YbjQ from Salmonella enteritidis PT4, a small protein of the UPF0145 family, was our target. The site spanned an exposed strand, a helical stretch rich in phenylalanine, a neighboring loop, and a long helix bearing several glutamates.

The target sequence was: MQFSTTPTLEGQSIVEYCGVVTGEAILGANIFRDFFAGIRDIVGGRSGAYEKELRKAREIAFQELGEQAKALGADAVVGIDIDYETVGKDGSMLMVSVSGTAVKTRR

We began from this 66-residue minibinder: QSPREREGERTVRRVAEMLIPDEDPIREIRTRLDPDGNILTGIVTTKYNTHRLRLYKGGIIQRRRL

Structure prediction before any mutation:
């Protein structure tokens, strides 16, 4: 699955617009890491660790985006936008959202 | 229901309560921990919706309204 923020792909023609696709992941507080029994990876609250977790959140969001596009029979997702917002009743979580248009292409 | 399963359900409930509005009360939670122990999945049935929550070991949450 090819991803791009641009509306077009060099060397390829868009032959079908398959629909809007999205992916989301939430970078949560440490409210549930204790459930993962005996694992002591520290996440959040450290500058370097936060960047690593944010990158993982984006990767998971893009995985969902790609799965939706594949289900629509698309070859690529164009016009991708990445957005970040705080979520949860106490505002302690960060949501990563990705969106785009799933398309079929021809070289 | 094992102690691990009760802990998983409580964990999913805590996350669901932070993400789902109080106007849509939780009715049922079913959970499954993947074989590798890295993803706890909850199917959360509310009055108006069904949500799939995936809690990743690294602290990432995915929520999808079904």
């Amino acid at each position: 699955m090819q991803f791009s923020t641009t509306p077009t792909l060099e060397g390829q023609s868009i032959v079908e617009y398959c629909g809007v696709v999205t992916g989301e992941a939430i970078l949560g507080a440490n409210i549930f890491r204790d459930f993962f029994a005996g694992i002591r990876d520290i996440v959040g609250g450290r500058s370097g660790a936060y960047e690593k977790e944010l990158r993982k959140a984006r990767e998971i969001a893009f995985q969902e985006l790609g799965e939706q596009a594949k289900a629509l029979g698309a070859d690529a997702v164009v016009g991708i936008d990445i957005d970040y917002e705080t979520v949860g009743k106490d505002g302690s979580m960060l949501m990563v959202s990705v969106s785009g248009t799933a398309v079929k292409t021809r070289r | 229901q094992s102690p691990r399963e009760r802990e998983g359900e409580r964990t999913v409930r805590r996350v669901a309560e932070m993400l789902i509005p109080d106007e849509d009360p939780i009715r049922e939670i079913r959970t499954r921990l993947d074989p590798d122990g890295n993803i706890l999945t909850g199917i959360v049935t509310t009055k108006y919706n069904t949500h799939r929550l995936r809690l990743y070991k690294g602290g990432i949450i995915q929520r999808r309204r079904l």

Nothing here was measured; every structure and every effect on binding was predicted. A script chose the replacements, making each mutant from the best design so far, which we will call the template.

## Mutant 1: G8A/E28R/Q62A

In the binder, Gly8 only grazed target Phe35, and Glu28 had no stable partner. Gln62 lay against target Ala25 and Ile60 and hydrogen-bonded to Glu64 and the Glu24 backbone.

The triple mutant was predicted to bind far more tightly and became the template. Ala8 now rested on target Phe35 and Ala62 on Glu64. Binder Arg52 formed salt bridges to target Glu64 and Glu67, and binder Arg54 to Glu64. Ala8 may have filled a gap and steadied its helix while Ala62 made room for the arginines, but their contributions were not separated.

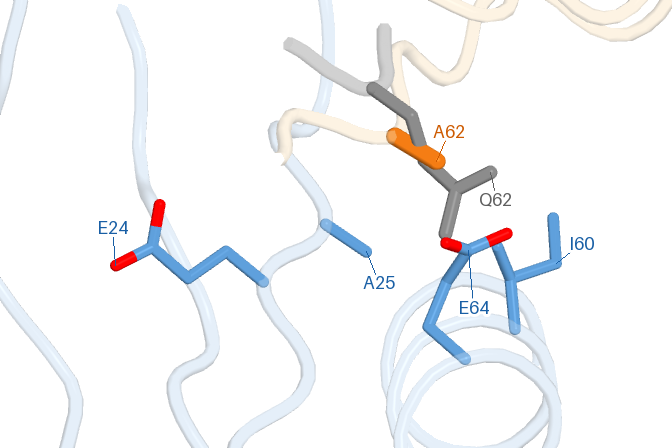
Q62A, with the old side chain in gray, the new one in orange, and target Glu24, Ala25, Ile60 and Glu64 in blue. The close-ups each come from a single predicted structure, whose polar contacts are dashed; only those that persist from model to model count as bonds in the text.

## Mutant 2: A8G/A62Q

Next, both alanines, which touched target Phe35 and Glu64, reverted while binder Arg28 stayed. Predicted binding deteriorated sharply. Gly8 scarcely reached target Phe35, and binder Val15 lost target Phe32, although Gln62 regained its hydrogen bond to Glu64. E28R alone evidently could not account for the earlier gain.

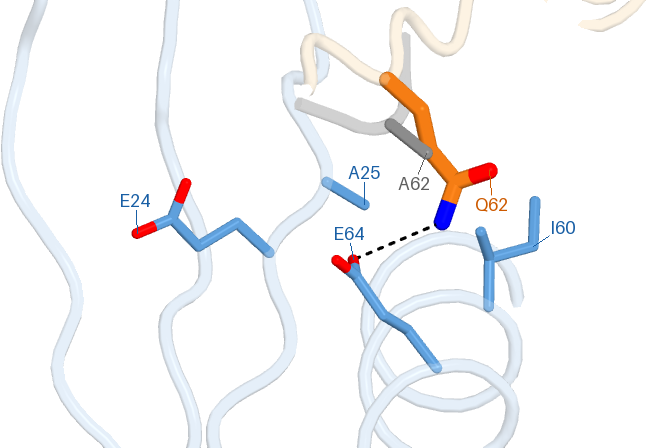
A62Q beside target Glu24, Ala25, Ile60 and Glu64.

## Mutant 3: T11V

Thr11, in the binder's helix, sat against target Phe32 and Phe35. The computed effect of valine there was slightly unfavorable. It touched the same two rings, so the contacts did not explain the difference.

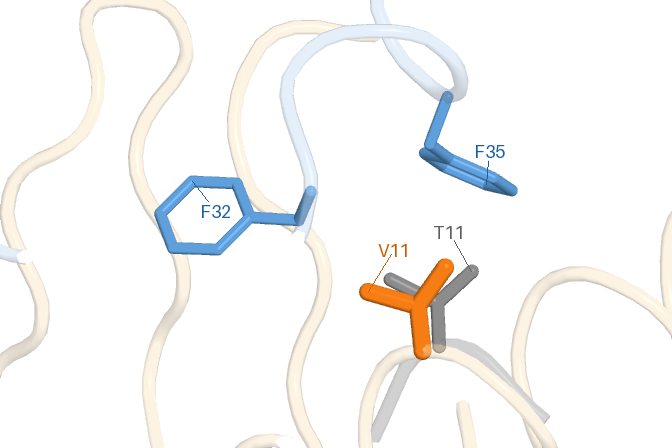
T11V with target Phe32 and Phe35.

## Mutant 4: L40W/I60L/I61W

Binder Leu40, in the second strand, touched target Phe35. In the fourth strand, binder Ile60 met target Lys56, Ala57 and Ile60, while binder Ile61 paired backbones with target Ile26 and contacted both it and Phe32.

These replacements were predicted to leave a far poorer binder, with no reliable placement on the target. Two tryptophans may have been too bulky for this closely packed surface.

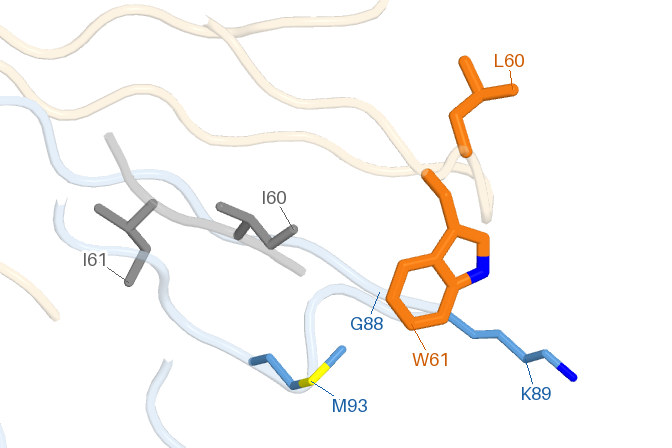
I61W and I60L, with the template overlaid on the new pose, near target Gly88, Lys89 and Met93.

## Mutant 5: E7K/T11V/H51Y

On the binder's helix, Glu7 touched target Phe35, and Thr11 both Phe32 and Phe35. His51, in the third strand, had no lasting contact. The modelling suggested that this combination rendered the binder far less potent. No trustworthy pose emerged to show why, though the small cost of T11V alone implicated the other replacements or their interplay.

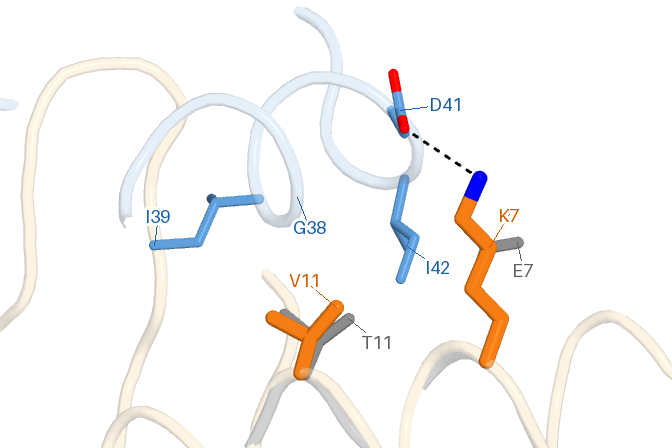
T11V and E7K, with the template overlaid on the new pose, near target Gly38, Ile39, Asp41 and Ile42.

## Mutant 6: E7L/A8G/G58D

Binder Glu7 and Ala8 both leaned on target Phe35, while Gly58, in a binder loop, brushed target Glu53. After these replacements, modelled binding deteriorated.

Leu7 kept the ring contact, and Asp58 gained a salt bridge to target Lys56. However, Gly8 nearly lost Phe35, and binder Arg4 and Arg14 lost hydrogen bonds to the target's backbone. A second setback involving A8G suggested that the alanine's methyl group mattered.

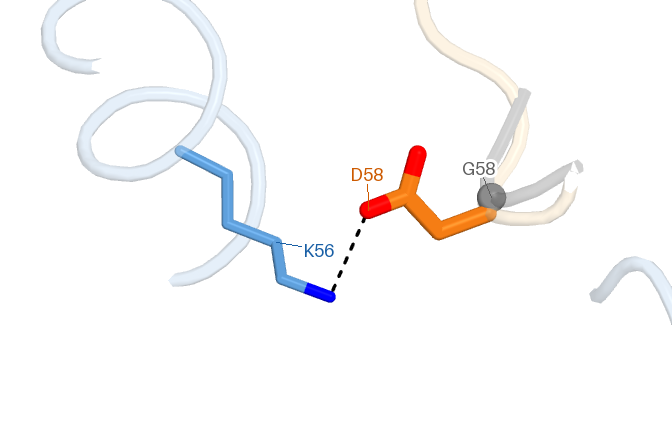
G58D beside target Lys56.

## Mutant 7: N38D/A62Q

Asn38, in a binder loop, skimmed target Phe36, and Ala62 rested on target Glu64. This variant was predicted to bind far less tightly than the template.

Asp38 remained peripheral. Gln62 recovered its original contacts, but the salt bridges from binder Arg52 and Arg54 disappeared. Glutamine may compete with the arginines for target Glu64. Both mutants that restored it fared badly, although each carried another replacement.

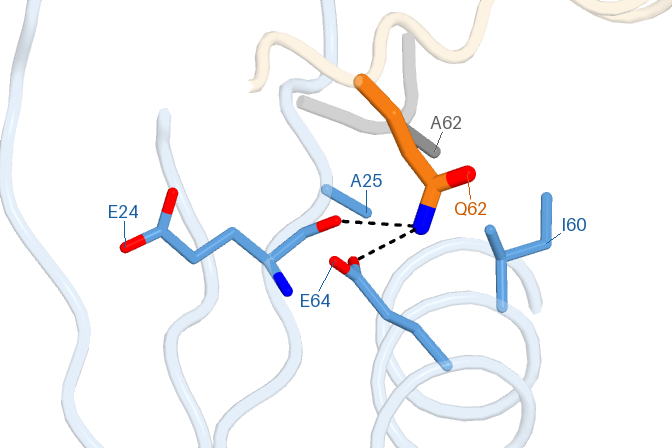
A62Q among target Glu24, Ala25, Ile60 and Glu64.

## Mutant 8: G58N

Binder Gly58, with its faint contact to target Glu53, now changed alone. Predicted binding improved, and G58N joined the template.

Asn58 only grazed target Glu53, Lys56 and Ile60. Next door, however, binder Gly59 gained a backbone hydrogen bond with target Ala29, and binder Ile60 reached target Leu27. Asparagine suits many turns, so it may have helped align the following strand with the target's.

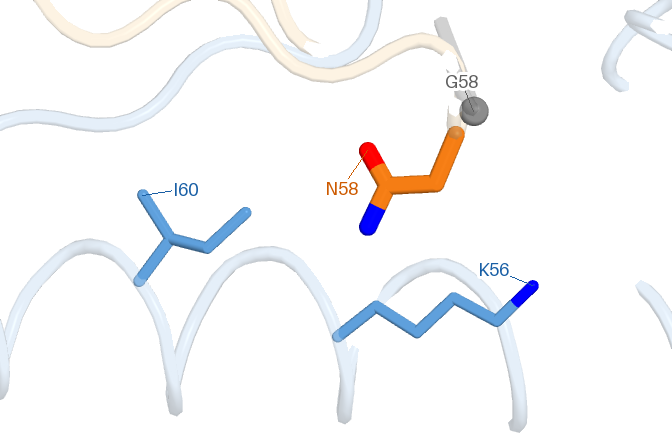
G58N with target Lys56 and Ile60.

## Mutant 9: R4L

Arg4, early in the binder's helix, lay against target Phe35. The computed effect of leucine was unfavorable. Leu4 still touched that ring, but binder Leu40 lost target Phe36, and binder Gly59 lost its bond to target Ala29. The cost may therefore have been indirect.

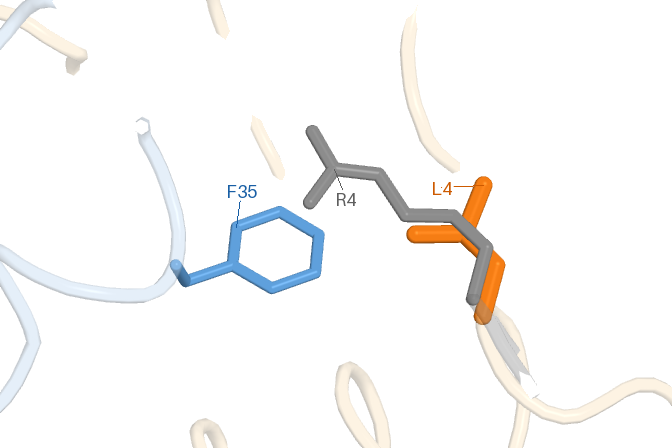
R4L next to target Phe35.

## Mutant 10: G59M

Gly59, in the binder's fourth strand, made backbone hydrogen bonds with target Gly28 and Ala29. Methionine was predicted to make this a much poorer binder, and its position on the target became uncertain. Where backbones approach so closely, glycine's small size and conformational freedom were probably important.

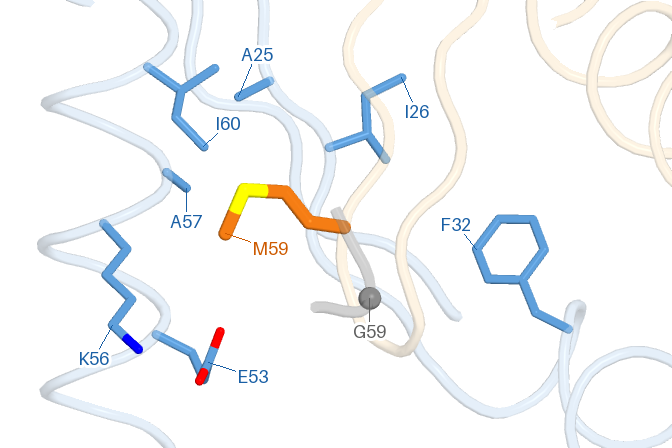
G59M amid target Ala25, Ile26, Phe32, Glu53, Lys56, Ala57 and Ile60.

## Mutant 11: A8R/L40F/R63N

Binder Ala8 touched target Phe35, and Leu40 both Phe35 and Phe36. Arg63, in the fourth strand, contacted target Ile26 and held Glu24 through a backbone hydrogen bond and a salt bridge. Together, the replacements were expected to render the binder far less potent.

Arg8 and Phe40 kept their aromatic partners, but Asn63 retained only the backbone bond, and binder Arg4 and Thr11 came off target Phe35. Lost charge pairing and crowding around the ring were both plausible causes.

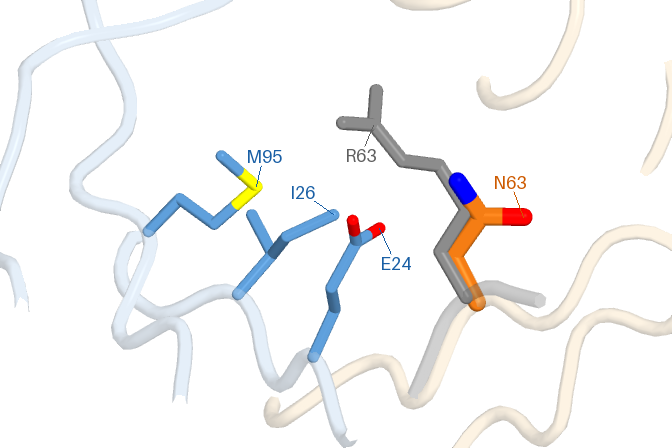
R63N with target Glu24, Ile26 and Met95.

## Mutant 12: L19I/R52Y

Leu19, ending the binder's helix, touched target Ile26 and Met93, while Arg52, in the third strand, bridged to target Glu64 and Glu67. Modelled binding after these replacements deteriorated greatly. Ile19 kept both partners, whereas Tyr52 found no steady one. The likelier cause was the loss of positive charge opposite the acidic helix.

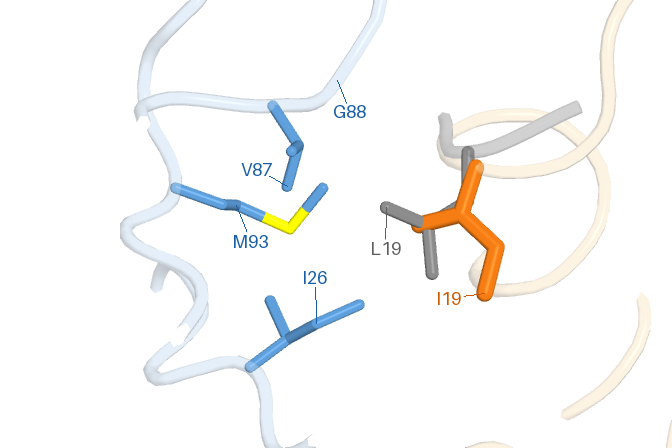
L19I with target Ile26, Val87, Gly88 and Met93.

## Mutant 13: R4Y

Here binder Arg4, resting on target Phe35, became aromatic. The variant was predicted to bind far less tightly. Tyr4 touched the same ring, but binder Leu33 and Leu40 lost target Phe35 and Phe36, respectively. As with leucine, a more hydrophobic residue here seemed to disturb packing elsewhere.

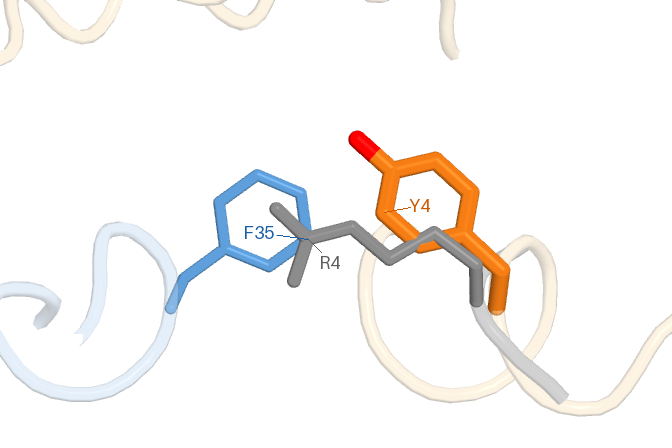
R4Y beside target Phe35.

## Mutant 14: I39T

Ile39, in the binder's second strand, hardly touched target Phe36. With threonine, predicted binding declined. Thr39 was equally marginal, yet binder Thr11, Arg14 and Leu40 lost contacts with target Phe35, Ile31 and Phe36, respectively. Isoleucine may have supported the fold that positioned them.

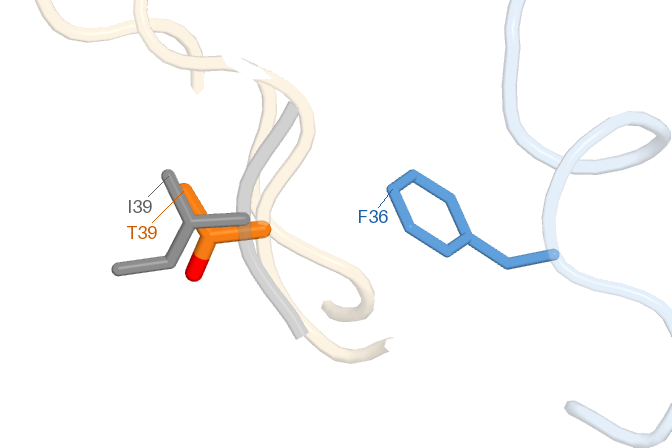
I39T near target Phe36.

## Mutant 15: E7K/M18Q

In the binder's helix, Glu7 touched target Phe35, while Met18 lay against target Ile31 and Met93 and shared a backbone hydrogen bond with Lys89. The computed effect of the pair was favorable, and both entered the template.

The new residues kept those contacts and added hydrogen bonds to the target's backbone, Lys7 at Asp34 and Gln18 at Lys89. Binder Arg14 also gained a salt bridge to target Asp34, although binder Arg4 and Leu19 let go of target Phe35 and Met93. A positive charge probably suited the surroundings of Asp34, and glutamine could both pack and donate a hydrogen bond. Neither replacement was tested alone, and E7K had fared badly in other company in mutant 5.

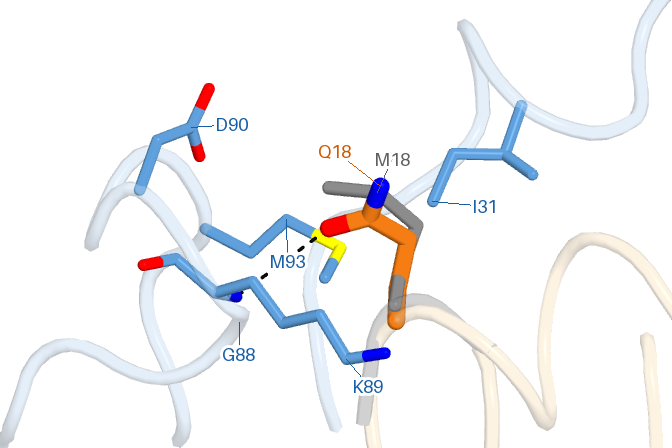
M18Q with target Ile31, Gly88, Lys89, Asp90 and Met93.

## Mutant 16: E9M/R14E

On the same helix, binder Glu9 had no regular partner, while Arg14 bonded to target Asp34 and the Ile31 backbone. The replacements were predicted to leave a poorer binder. Met9 made no steady contact, and Glu14 barely reached Ile31. Charge reversal was the likely reason, since glutamate can neither pair with aspartate nor donate arginine's hydrogen bond.

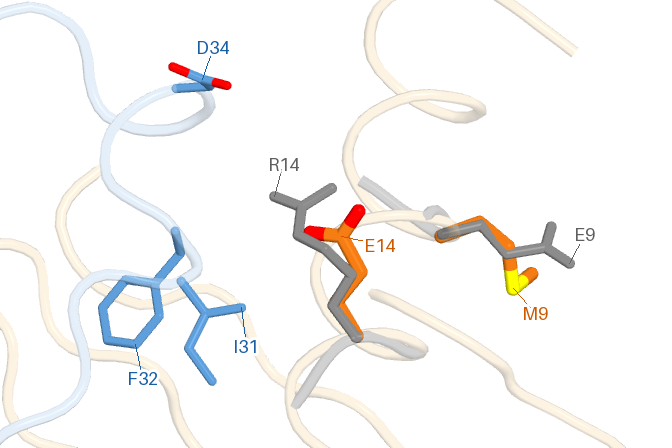
R14E and E9M with target Ile31, Phe32 and Asp34.

## Mutant 17: Y56V/K57I

Tyr56, ending the binder's third strand, rested on target Ile60, and Lys57, in the following loop, on target Phe36. In the model, this pair rendered the binder far less potent, with no dependable pose. Two shorter, beta-branched side chains may have lost reach or strained the turn.

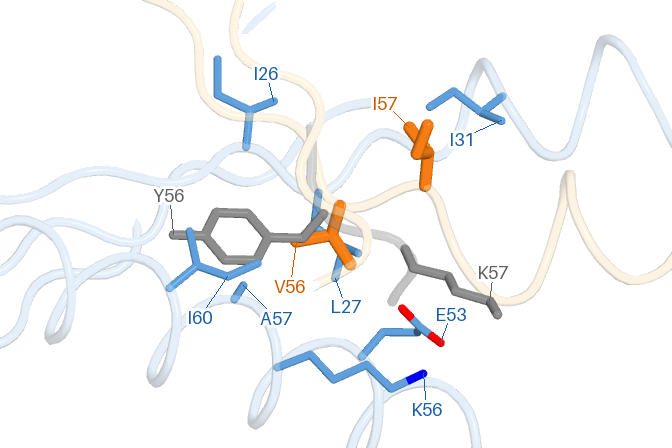
Y56V and K57I, with the template overlaid on the new pose, near target Ile26, Leu27, Ile31, Glu53, Lys56, Ala57 and Ile60.

## Mutant 18: L40W/G59Y

Binder Leu40 contacted target Phe35 and Phe36, and Gly59 paired with the backbone of target Gly28 and Ala29. Predicted binding after these replacements deteriorated severely.

The binder shifted on the target. Tyr59 kept the Gly28 bond and met target Ile31 and Glu53, but Trp40 had no stable partner, and binder Lys7 and Ala8 left target Phe35. Added bulk probably displaced the binder, consistent with mutants 4 and 10.

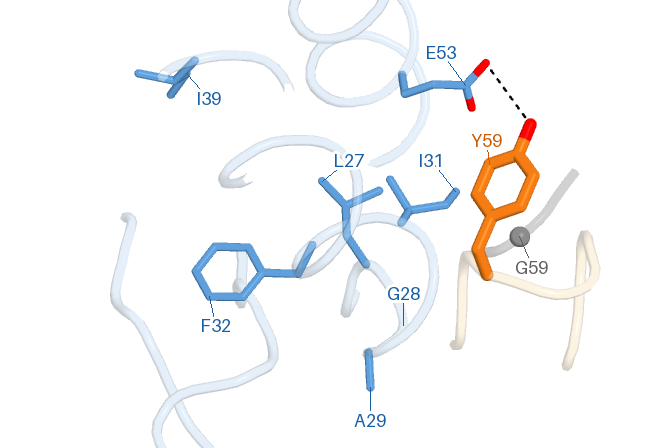
G59Y amid target Leu27, Gly28, Ala29, Ile31, Phe32, Ile39 and Glu53.

## What this target wants from a binder

The best design was mutant 15, carrying E7K/G8A/M18Q/E28R/G58N/Q62A. It was predicted to bind far better than the starting design, with a confidently modelled interface.

Its sequence was: QSPRERKAERTVRRVAEQLIPDEDPIRRIRTRLDPDGNILTGIVTTKYNTHRLRLYKNGIIARRRL

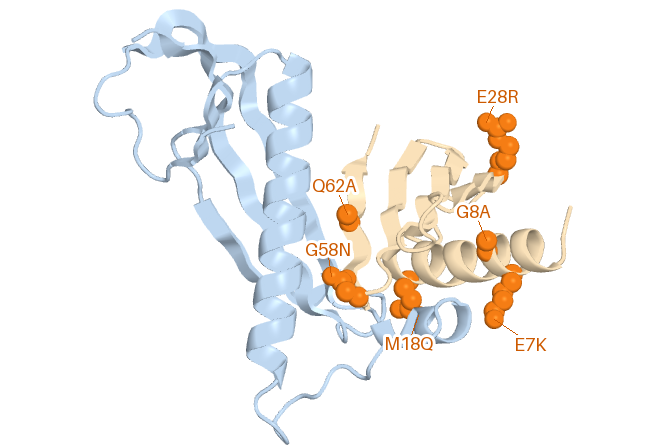
The whole final complex, with the target in pale blue, the binder in pale orange, and side chains that differ from the start as orange spheres.

The predictions favored, first, a strand paired with the target's own. Binder Gly59, Ile61 and Arg63 bonded to the target's backbone between Glu24 and Ala29, with binder Ile60 and Ile61 supplying hydrophobic packing. The preferred arrangement had asparagine at binder position 58, glycine at 59 and, on less direct evidence, alanine at 62.

Second, they favored modest side chains around target Phe32, Phe35 and Phe36, a patch covered by binder Ala8, Thr11, Val15, Leu33, Leu40 and Leu55. Binder Arg4 and Ile39 were also best retained, despite having little direct contact in the end.

Third, they favored complementary polar groups at the edges. Binder Arg52, Arg54 and Arg64 faced the acidic patch of target Glu64 and Glu67, binder Arg63 met target Glu24, and binder Lys7 and Arg14 met target Asp34. Binder Glu17, Gln18 and Asp22 held target Lys89.

The predictions argued against bulk at binder position 59 and against leucine or tyrosine at 4. From combined replacements only, they also disfavored aromatics at 40 and 61, glycine at 8, beta-branched residues at 56 and 57, and removal of the arginines at 14, 52 and 63.